The target was an anti-sigma-B factor antagonist from Cyanophyceae: MSALKIFNPTGWLGGQEANPPLLQETTAAINQGAKAILIDFTHVTFVDSMGVGILVRILKRAEKDGCHLYLCAMNSSARMIMDMIGVDQVFDIHPDRESVDRAVAERFS

The starting binder was a nanobody: QVQLVESGGGLVQAGGSLRLSCAASGFTDSVSAMAWYRQAPGKEREWVAAINLSGSIIKYADSVKGRFTISRDNAKNTVYLQMNSLKPEDTAVYYCYVPDDDYYWGQGTQVTVSA

Predicted starting complex, target first:
Amino acid sequence: MSALKIFNPTGWLGGQEANPPLLQETTAAINQGAKAILIDFTHVTFVDSMGVGILVRILKRAEKDGCHLYLCAMNSSARMIMDMIGVDQVFDIHPDRESVDRAVAERFS
Amino acid sequence: QVQLVESGGGLVQAGGSLRLSCAASGFTDSVSAMAWYRQAPGKEREWVAAINLSGSIIKYADSVKGRFTISRDNAKNTVYLQMNSLKPEDTAVYYCYVPDDDYYWGQGTQVTVSA
């Protein structure tokens, strides 16, 4: 079983979607026994307060099942909304995929 | 009904210690992350410390490292902040913060450190 499940959302995380696909997909991976999840923000252009709420829900679900959540490659506007809401210090945020790969190797070696 | 109740604040002389508590109630299960913020008069609210559910990730602001210790008791859904070697510049209202299905802030507890 792979130690890390990777998700690559695109565009606007949040908005007014009633049923966020990212939450559904990550929850399914956690239910199937994933030990770590990476959400790669390389292609995410904008995050709003609802998008941050989605990430908090994913974090809560992951930690409940002992799954570690990594975030990477967030742009400056995404980091700013995280800081304004007060959650930037409760997530494990990395600059890029390489940094996460090193962290995963250390945690699961 | 969700509530965050801070306690343990007060007046203390420089070099002294205080232990803050924040009890979280009304949540359906253990909260994931908990944090402490503070706001001094005329200043912006600033982050102090954060802890995740398992306690495996603990972070501190540089201004409090080595003096403050965050911990939690998941059976009581309570986070603690042990504040040692207090300085007058630690004077502030201290807030408990829980990001969950909404973003919850406590009402704050005053900490005053006299010279």

The site was mostly helical, with a hydrophobic patch (Val56, Ile85, Val87, Val90) and a charged stretch (Lys60, Glu63, Lys64). The nanobody's CDR3 covered much of the patch, CDR1 faced the lysines, and CDR2 reached from Glu63 to the strand residues His68 and Asp92. Numbering runs sequentially along each chain, not by an antibody scheme. None of these binders was made or tested, so every structure and outcome is a prediction.

The first step, D29G+P99I, came out behind the starting design in the prediction. In CDR3, Ile99 kept proline's contacts with the target's Val56 and Val87 and added Val90. In CDR1, Gly29 gave up salt bridges to the target's Lys60 and Lys64. That loss may have outweighed the added packing, even with the binder's Asp101 now pairing with Lys60, but the two effects were not separated.

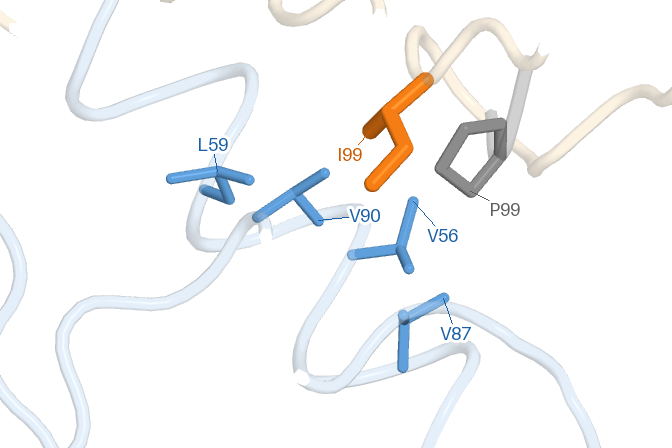
P99I beside target Val56, Leu59, Val87 and Val90, with the old side chain gray, the new one orange and target residues blue. Here and below, any dashes link polar atoms that lie close in one sampled model; the text goes by what most predictions agree on, which may be fewer bonds.

With P99N, computed binding went down. Asparagine still touched the target's Val56 but lost Val87, and the binder's Tyr97 stopped resting against target Gly86. A polar amide was probably a poor match for the valines.

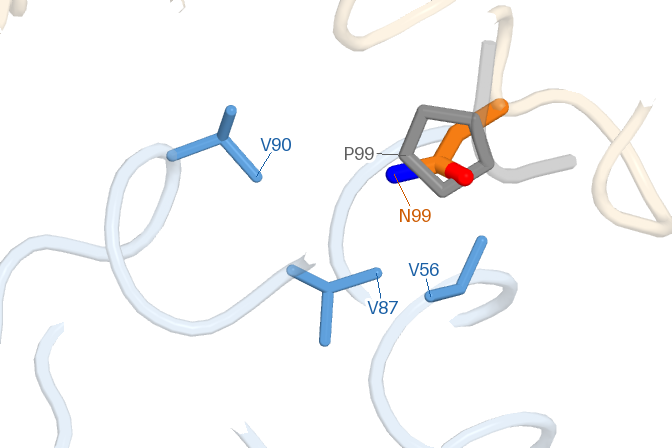
P99N with target Val56, Val87 and Val90.

N52T, in CDR2, improved predicted binding and became the baseline. Threonine kept asparagine's hydrogen bond to the target's Glu63 while packing against both Glu63 and Val90. The binder's Ser54 and Ser56 also gained hydrogen bonds to that glutamate, suggesting that a shorter side chain let the loop settle around the carboxylate.

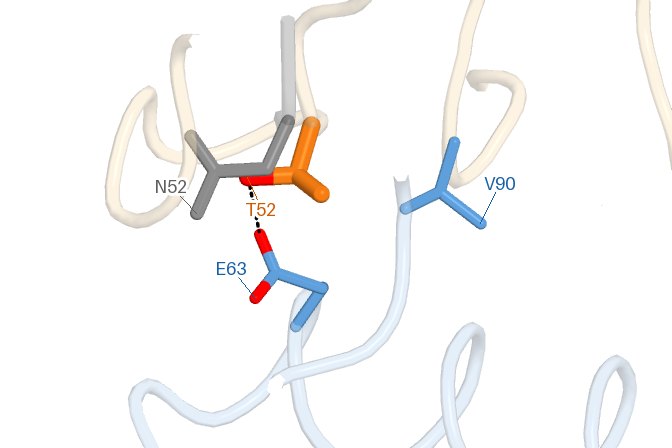
N52T with target Glu63 and Val90.

A50L was inferior to the new baseline by the score. This CDR2 alanine had touched the target's Gln89, and leucine reached Val90 as well. Other contacts appeared elsewhere, while the binder's Pro99 lost target Val56. The contacts did not clearly explain the decline.

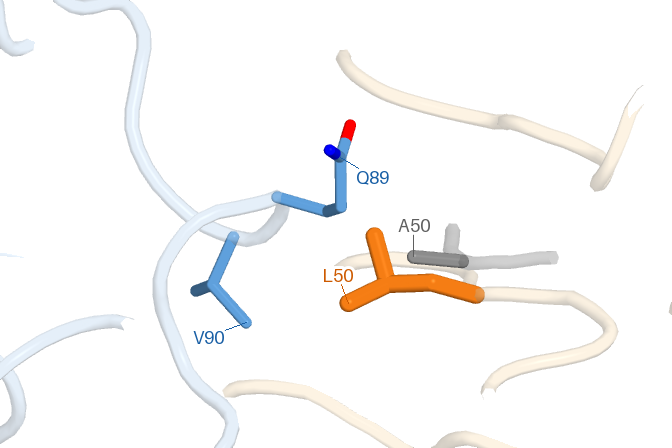
A50L with target Gln89 and Val90.

T52D sharply reduced predicted binding, and the complex could not be modelled reliably. Threonine had hydrogen-bonded to the target's Glu63, so aspartate probably set one negative charge against another.

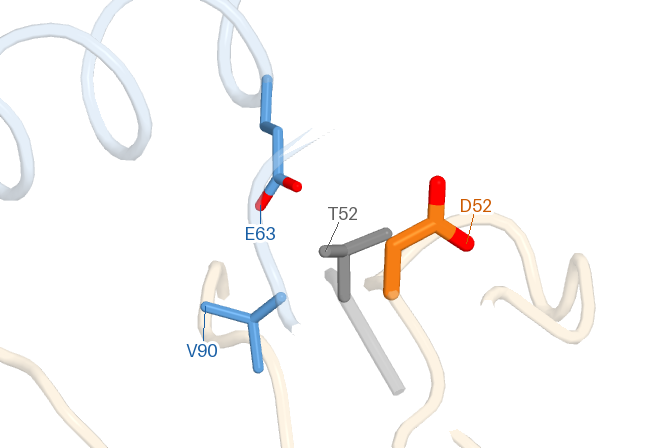
T52D with target Glu63 and Val90.

The pair S56M+Y103K fell far behind in the prediction, with no dependable binding geometry. In the baseline, Ser56 had hydrogen-bonded to target Glu63, while Tyr103 in CDR3 lay against target Ile85 and bonded to the backbone of Ser49 and Gly53. Methionine lacks the hydroxyl and lysine the aromatic ring, so either could have been responsible.

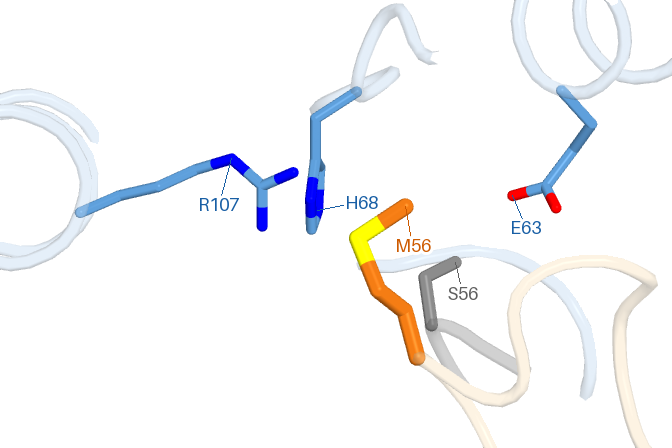
S56M with target Glu63, His68 and Arg107.

S32L left predicted binding essentially unchanged and was not kept. Like serine, this CDR1 leucine touched the target's Leu59 and Lys60, and it extended to Glu63. Contacts lost in the other loops may have offset the gain.

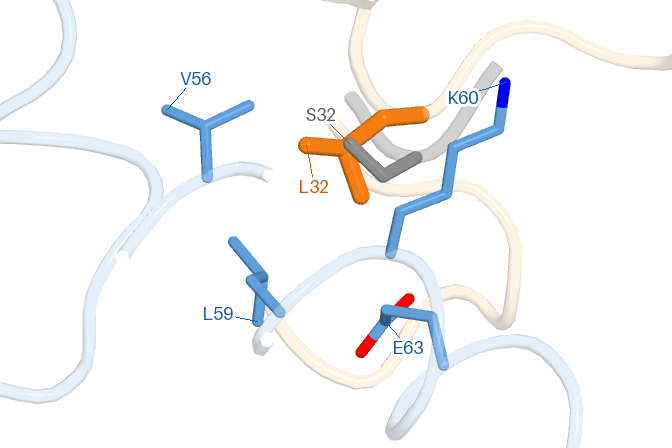
S32L with target Val56, Leu59, Lys60 and Glu63.

Computed binding dropped steeply with Y97D+Y103F, and the nanobody could not be placed with confidence. Its Tyr97 had hydrogen-bonded to the backbone of target Ile85 and covered Gly86 and Val87. Aspartate brought a charge to that largely nonpolar spot, while Phe103 lacked the hydroxyl for bonding to the target backbone. Both were plausible costs.

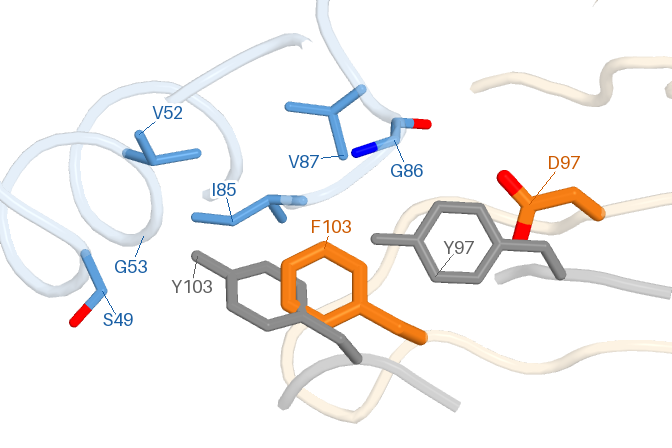
Y97D+Y103F with target Ser49, Val52, Gly53, Ile85, Gly86 and Val87.

By the score, D100Y was far inferior. Asp100 in CDR3 had formed a salt bridge with the target's Lys60, whereas tyrosine only grazed Lys60 and Val56. The ring apparently offered little in exchange for the charge pair.

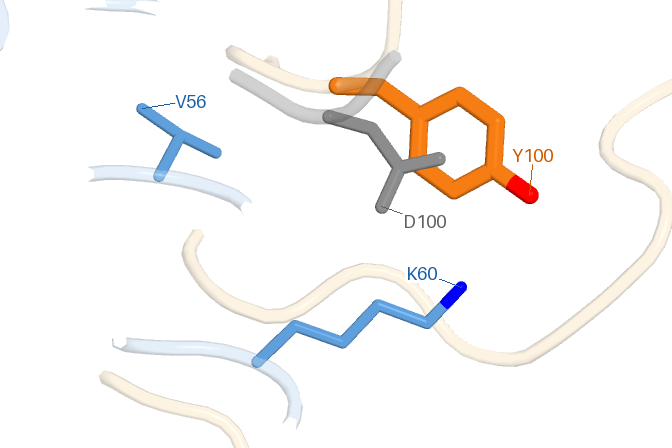
D100Y with target Val56 and Lys60.

T52S came out about level in the prediction, so the baseline retained threonine. Serine preserved the hydrogen bond to the target's Glu63 without threonine's packing against Glu63 and Val90. This suggested that a small hydroxyl-bearing side chain mattered more than the extra methyl group.

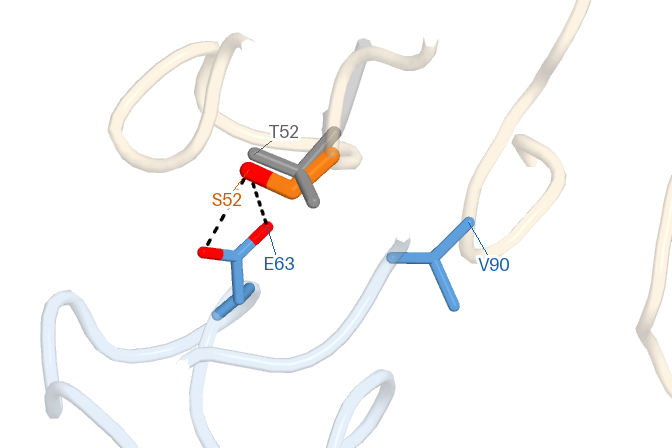
T52S with target Glu63 and Val90.

S32I+Y103P greatly reduced predicted binding and gave no trustworthy model of the complex. The binder's Ser32 had touched target Leu59 and Lys60, and leucine had been tolerated there. Suspicion therefore fell more on Pro103, which removed tyrosine's ring and hydroxyl and constrained the backbone, though isoleucine could not be cleared.

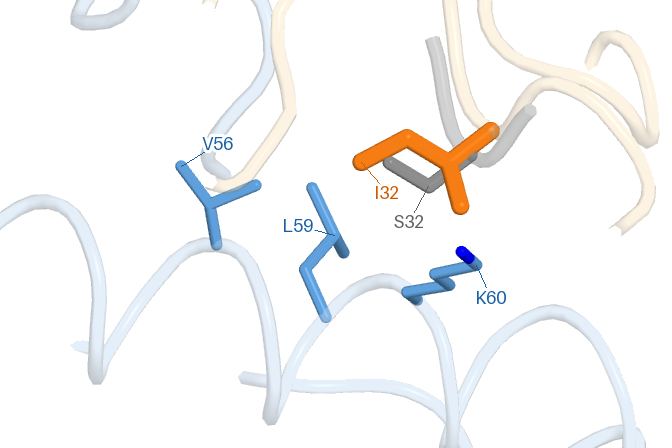
S32I with target Val56, Leu59 and Lys60.

The next step, I57Y+D100S, lowered computed binding. In CDR2, Tyr57 kept isoleucine's contacts with the target's Val90, Phe91 and Asp92 and added His68. It also bonded to the Phe91 backbone, but the binder's Lys59 lost its own bond there. Ser100, meanwhile, scarcely reached target Lys60. The missing salt bridge was a likely cost, in line with D100Y.

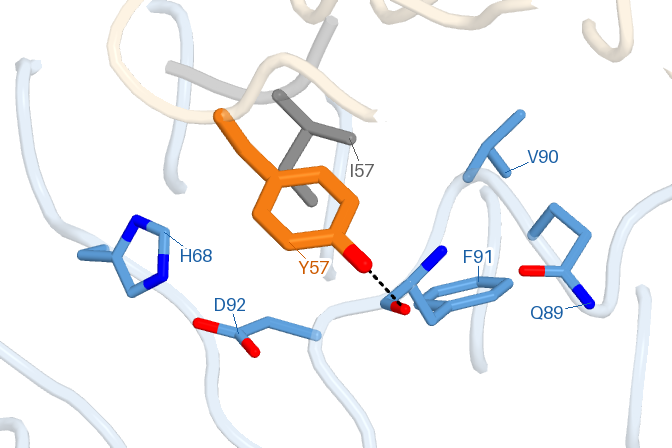
I57Y with target His68, Val90, Phe91 and Asp92.

S56R came out behind in the prediction. It traded serine's hydrogen bond to the target's Glu63 for a positive charge near the target's Arg107, where repulsion was likely.

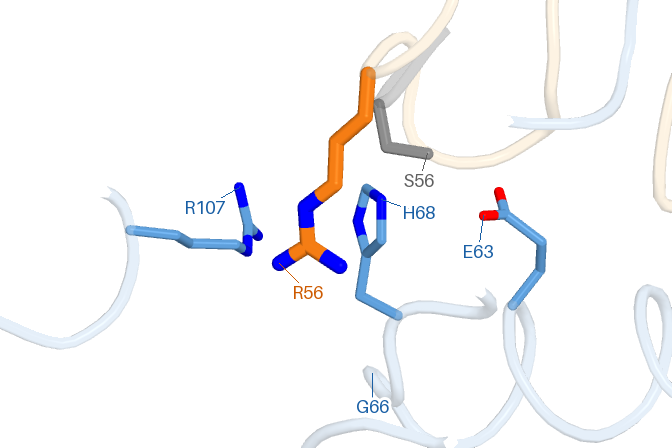
S56R with target Glu63, His68 and Arg107.

With S54D+Y103I, predicted binding was much reduced, and no reliable arrangement emerged. The binder's Ser54 had bonded to target Glu63 through both backbone and side chain, and aspartate may have repelled that partner. Ile103 also had no hydroxyl to offer the target backbone, so the blame could not be assigned.

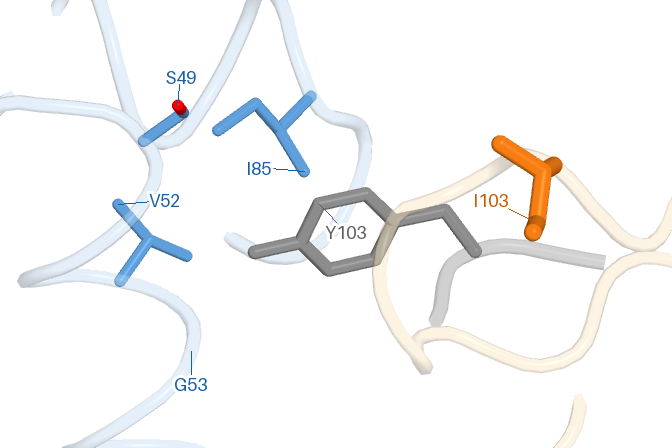
Y103I, with the variant laid onto the earlier design's pose, beside target Ser49, Val52, Gly53 and Ile85.

S54T+Y103E was far inferior by the score. Thr54 maintained serine's hydrogen bonds to the target's Glu63. Glu103 still touched target Ile85 but lost the backbone bonds to Ser49 and Gly53, making the tyrosine replacement the likelier cause.

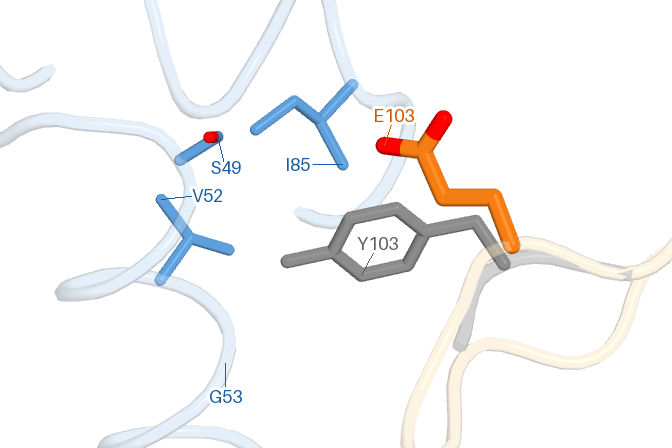
Y103E with target Ser49, Val52, Gly53 and Ile85.

Computed binding went up with S32A, which joined N52T in the baseline. Alanine lay against the target's Leu59 and Lys60 just as serine had. Elsewhere, the binder's Ile57 gained target His68 and its Pro99 lost target Val56. These shifts gave no clear explanation, but alanine may have avoided burying a hydroxyl without adding leucine's bulk.

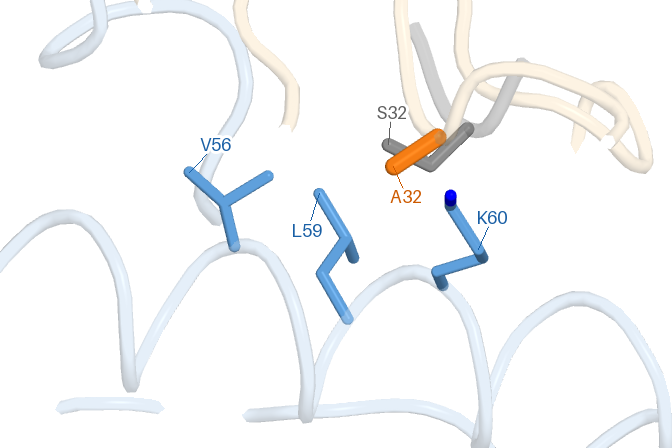
S32A with target Val56, Leu59 and Lys60.

S56E reduced predicted binding relative to that baseline. Glutamate formed a salt bridge with the target's Arg107 and a hydrogen bond with His68, but binder positions 56 and 52 both lost their hydrogen bonds to target Glu63. The network around Glu63 seemed worth more than the new charge pair.

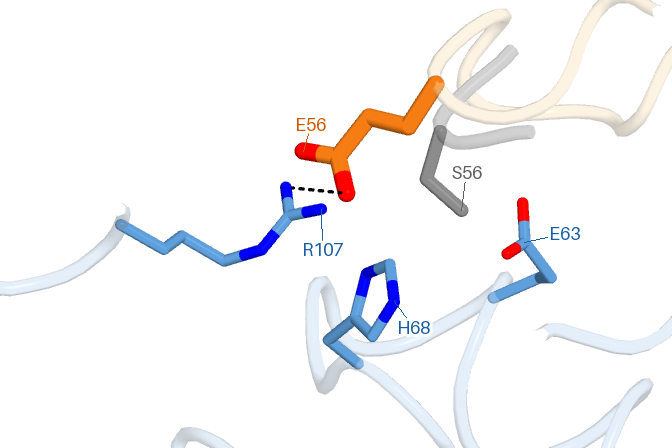
S56E with target Glu63, His68 and Arg107.

T52I trailed in the prediction. Isoleucine packed against the target's Glu63 and Val90 but could not supply threonine's hydrogen bond, and the binder's Leu53 and Ser56 lost their bonds to Glu63 too. Together with T52S, this pointed to a small hydroxyl-bearing residue organizing the loop.

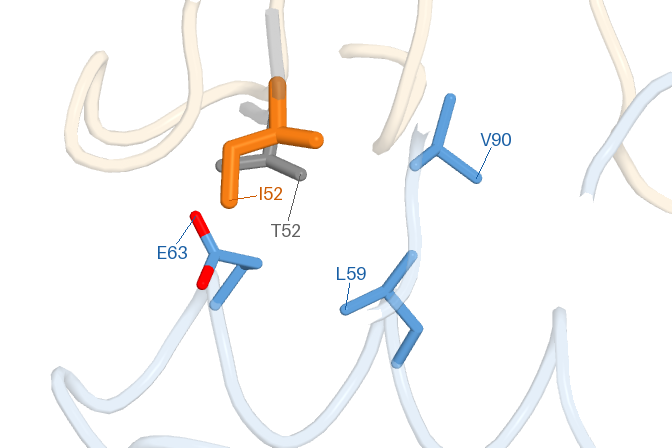
T52I with target Leu59, Glu63 and Val90.

S54G+P99I came out ahead in the prediction and was carried forward. Where proline had touched only the target's Val87, Ile99 reached Val56, Val87 and Val90. Gly54 lost serine's side-chain bond to target Glu63 but kept the backbone one, and the binder's Gly55 and Ser56 added backbone bonds of their own, perhaps because glycine let the loop turn more freely. Unlike in the first step, Ile99 came with the binder's Asp29 intact, but neither replacement was tried alone, so the credit belonged to the pair.

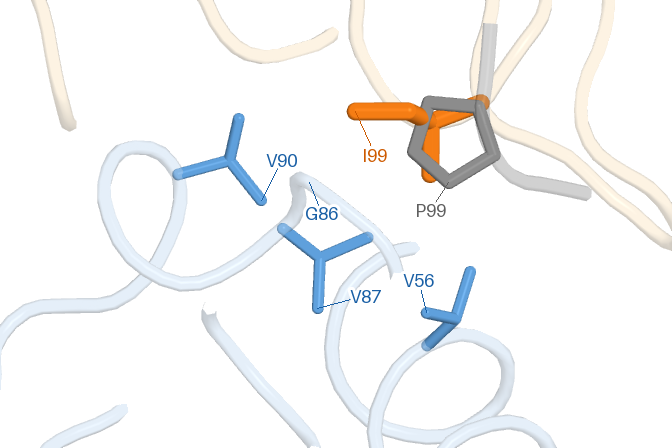
P99I with target Val56, Gly86, Val87 and Val90.

The best design carried S32A+N52T+S54G+P99I, had a confidently modelled interface and was far superior to the start by the score: QVQLVESGGGLVQAGGSLRLSCAASGFTDSVAAMAWYRQAPGKEREWVAAITLGGSIIKYADSVKGRFTISRDNAKNTVYLQMNSLKPEDTAVYYCYVIDDDYYWGQGTQVTVSA

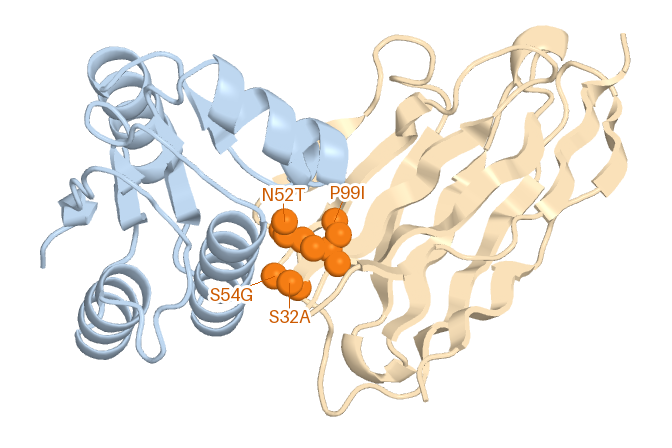
The whole final complex, with the target pale blue, the binder pale orange and side chains that differ from the start as orange spheres.

The predictions favored a binder that surrounded the target's Glu63 with hydrogen-bond donors from a compact CDR2: threonine or serine at 52, serine at 56, and the backbone of 54 through 56. They also favored keeping the binder's Asp100 opposite target Lys60, and probably its Asp29 opposite Lys60 and Lys64, with a small alanine at 32. On the hydrophobic side, the preferred binder set Ile99, introduced together with Gly54, against the target's valines. It also retained Tyr97 and Tyr103 around target Ile85. Every variant replacing Tyr103 fell far behind, although each carried a second replacement.

The predictions disfavored acidic residues aimed at the target's Glu63, either charge at binder position 56, larger hydrophobic side chains at 50 or 52, asparagine at 99, and giving up the salt bridges to the target's lysines.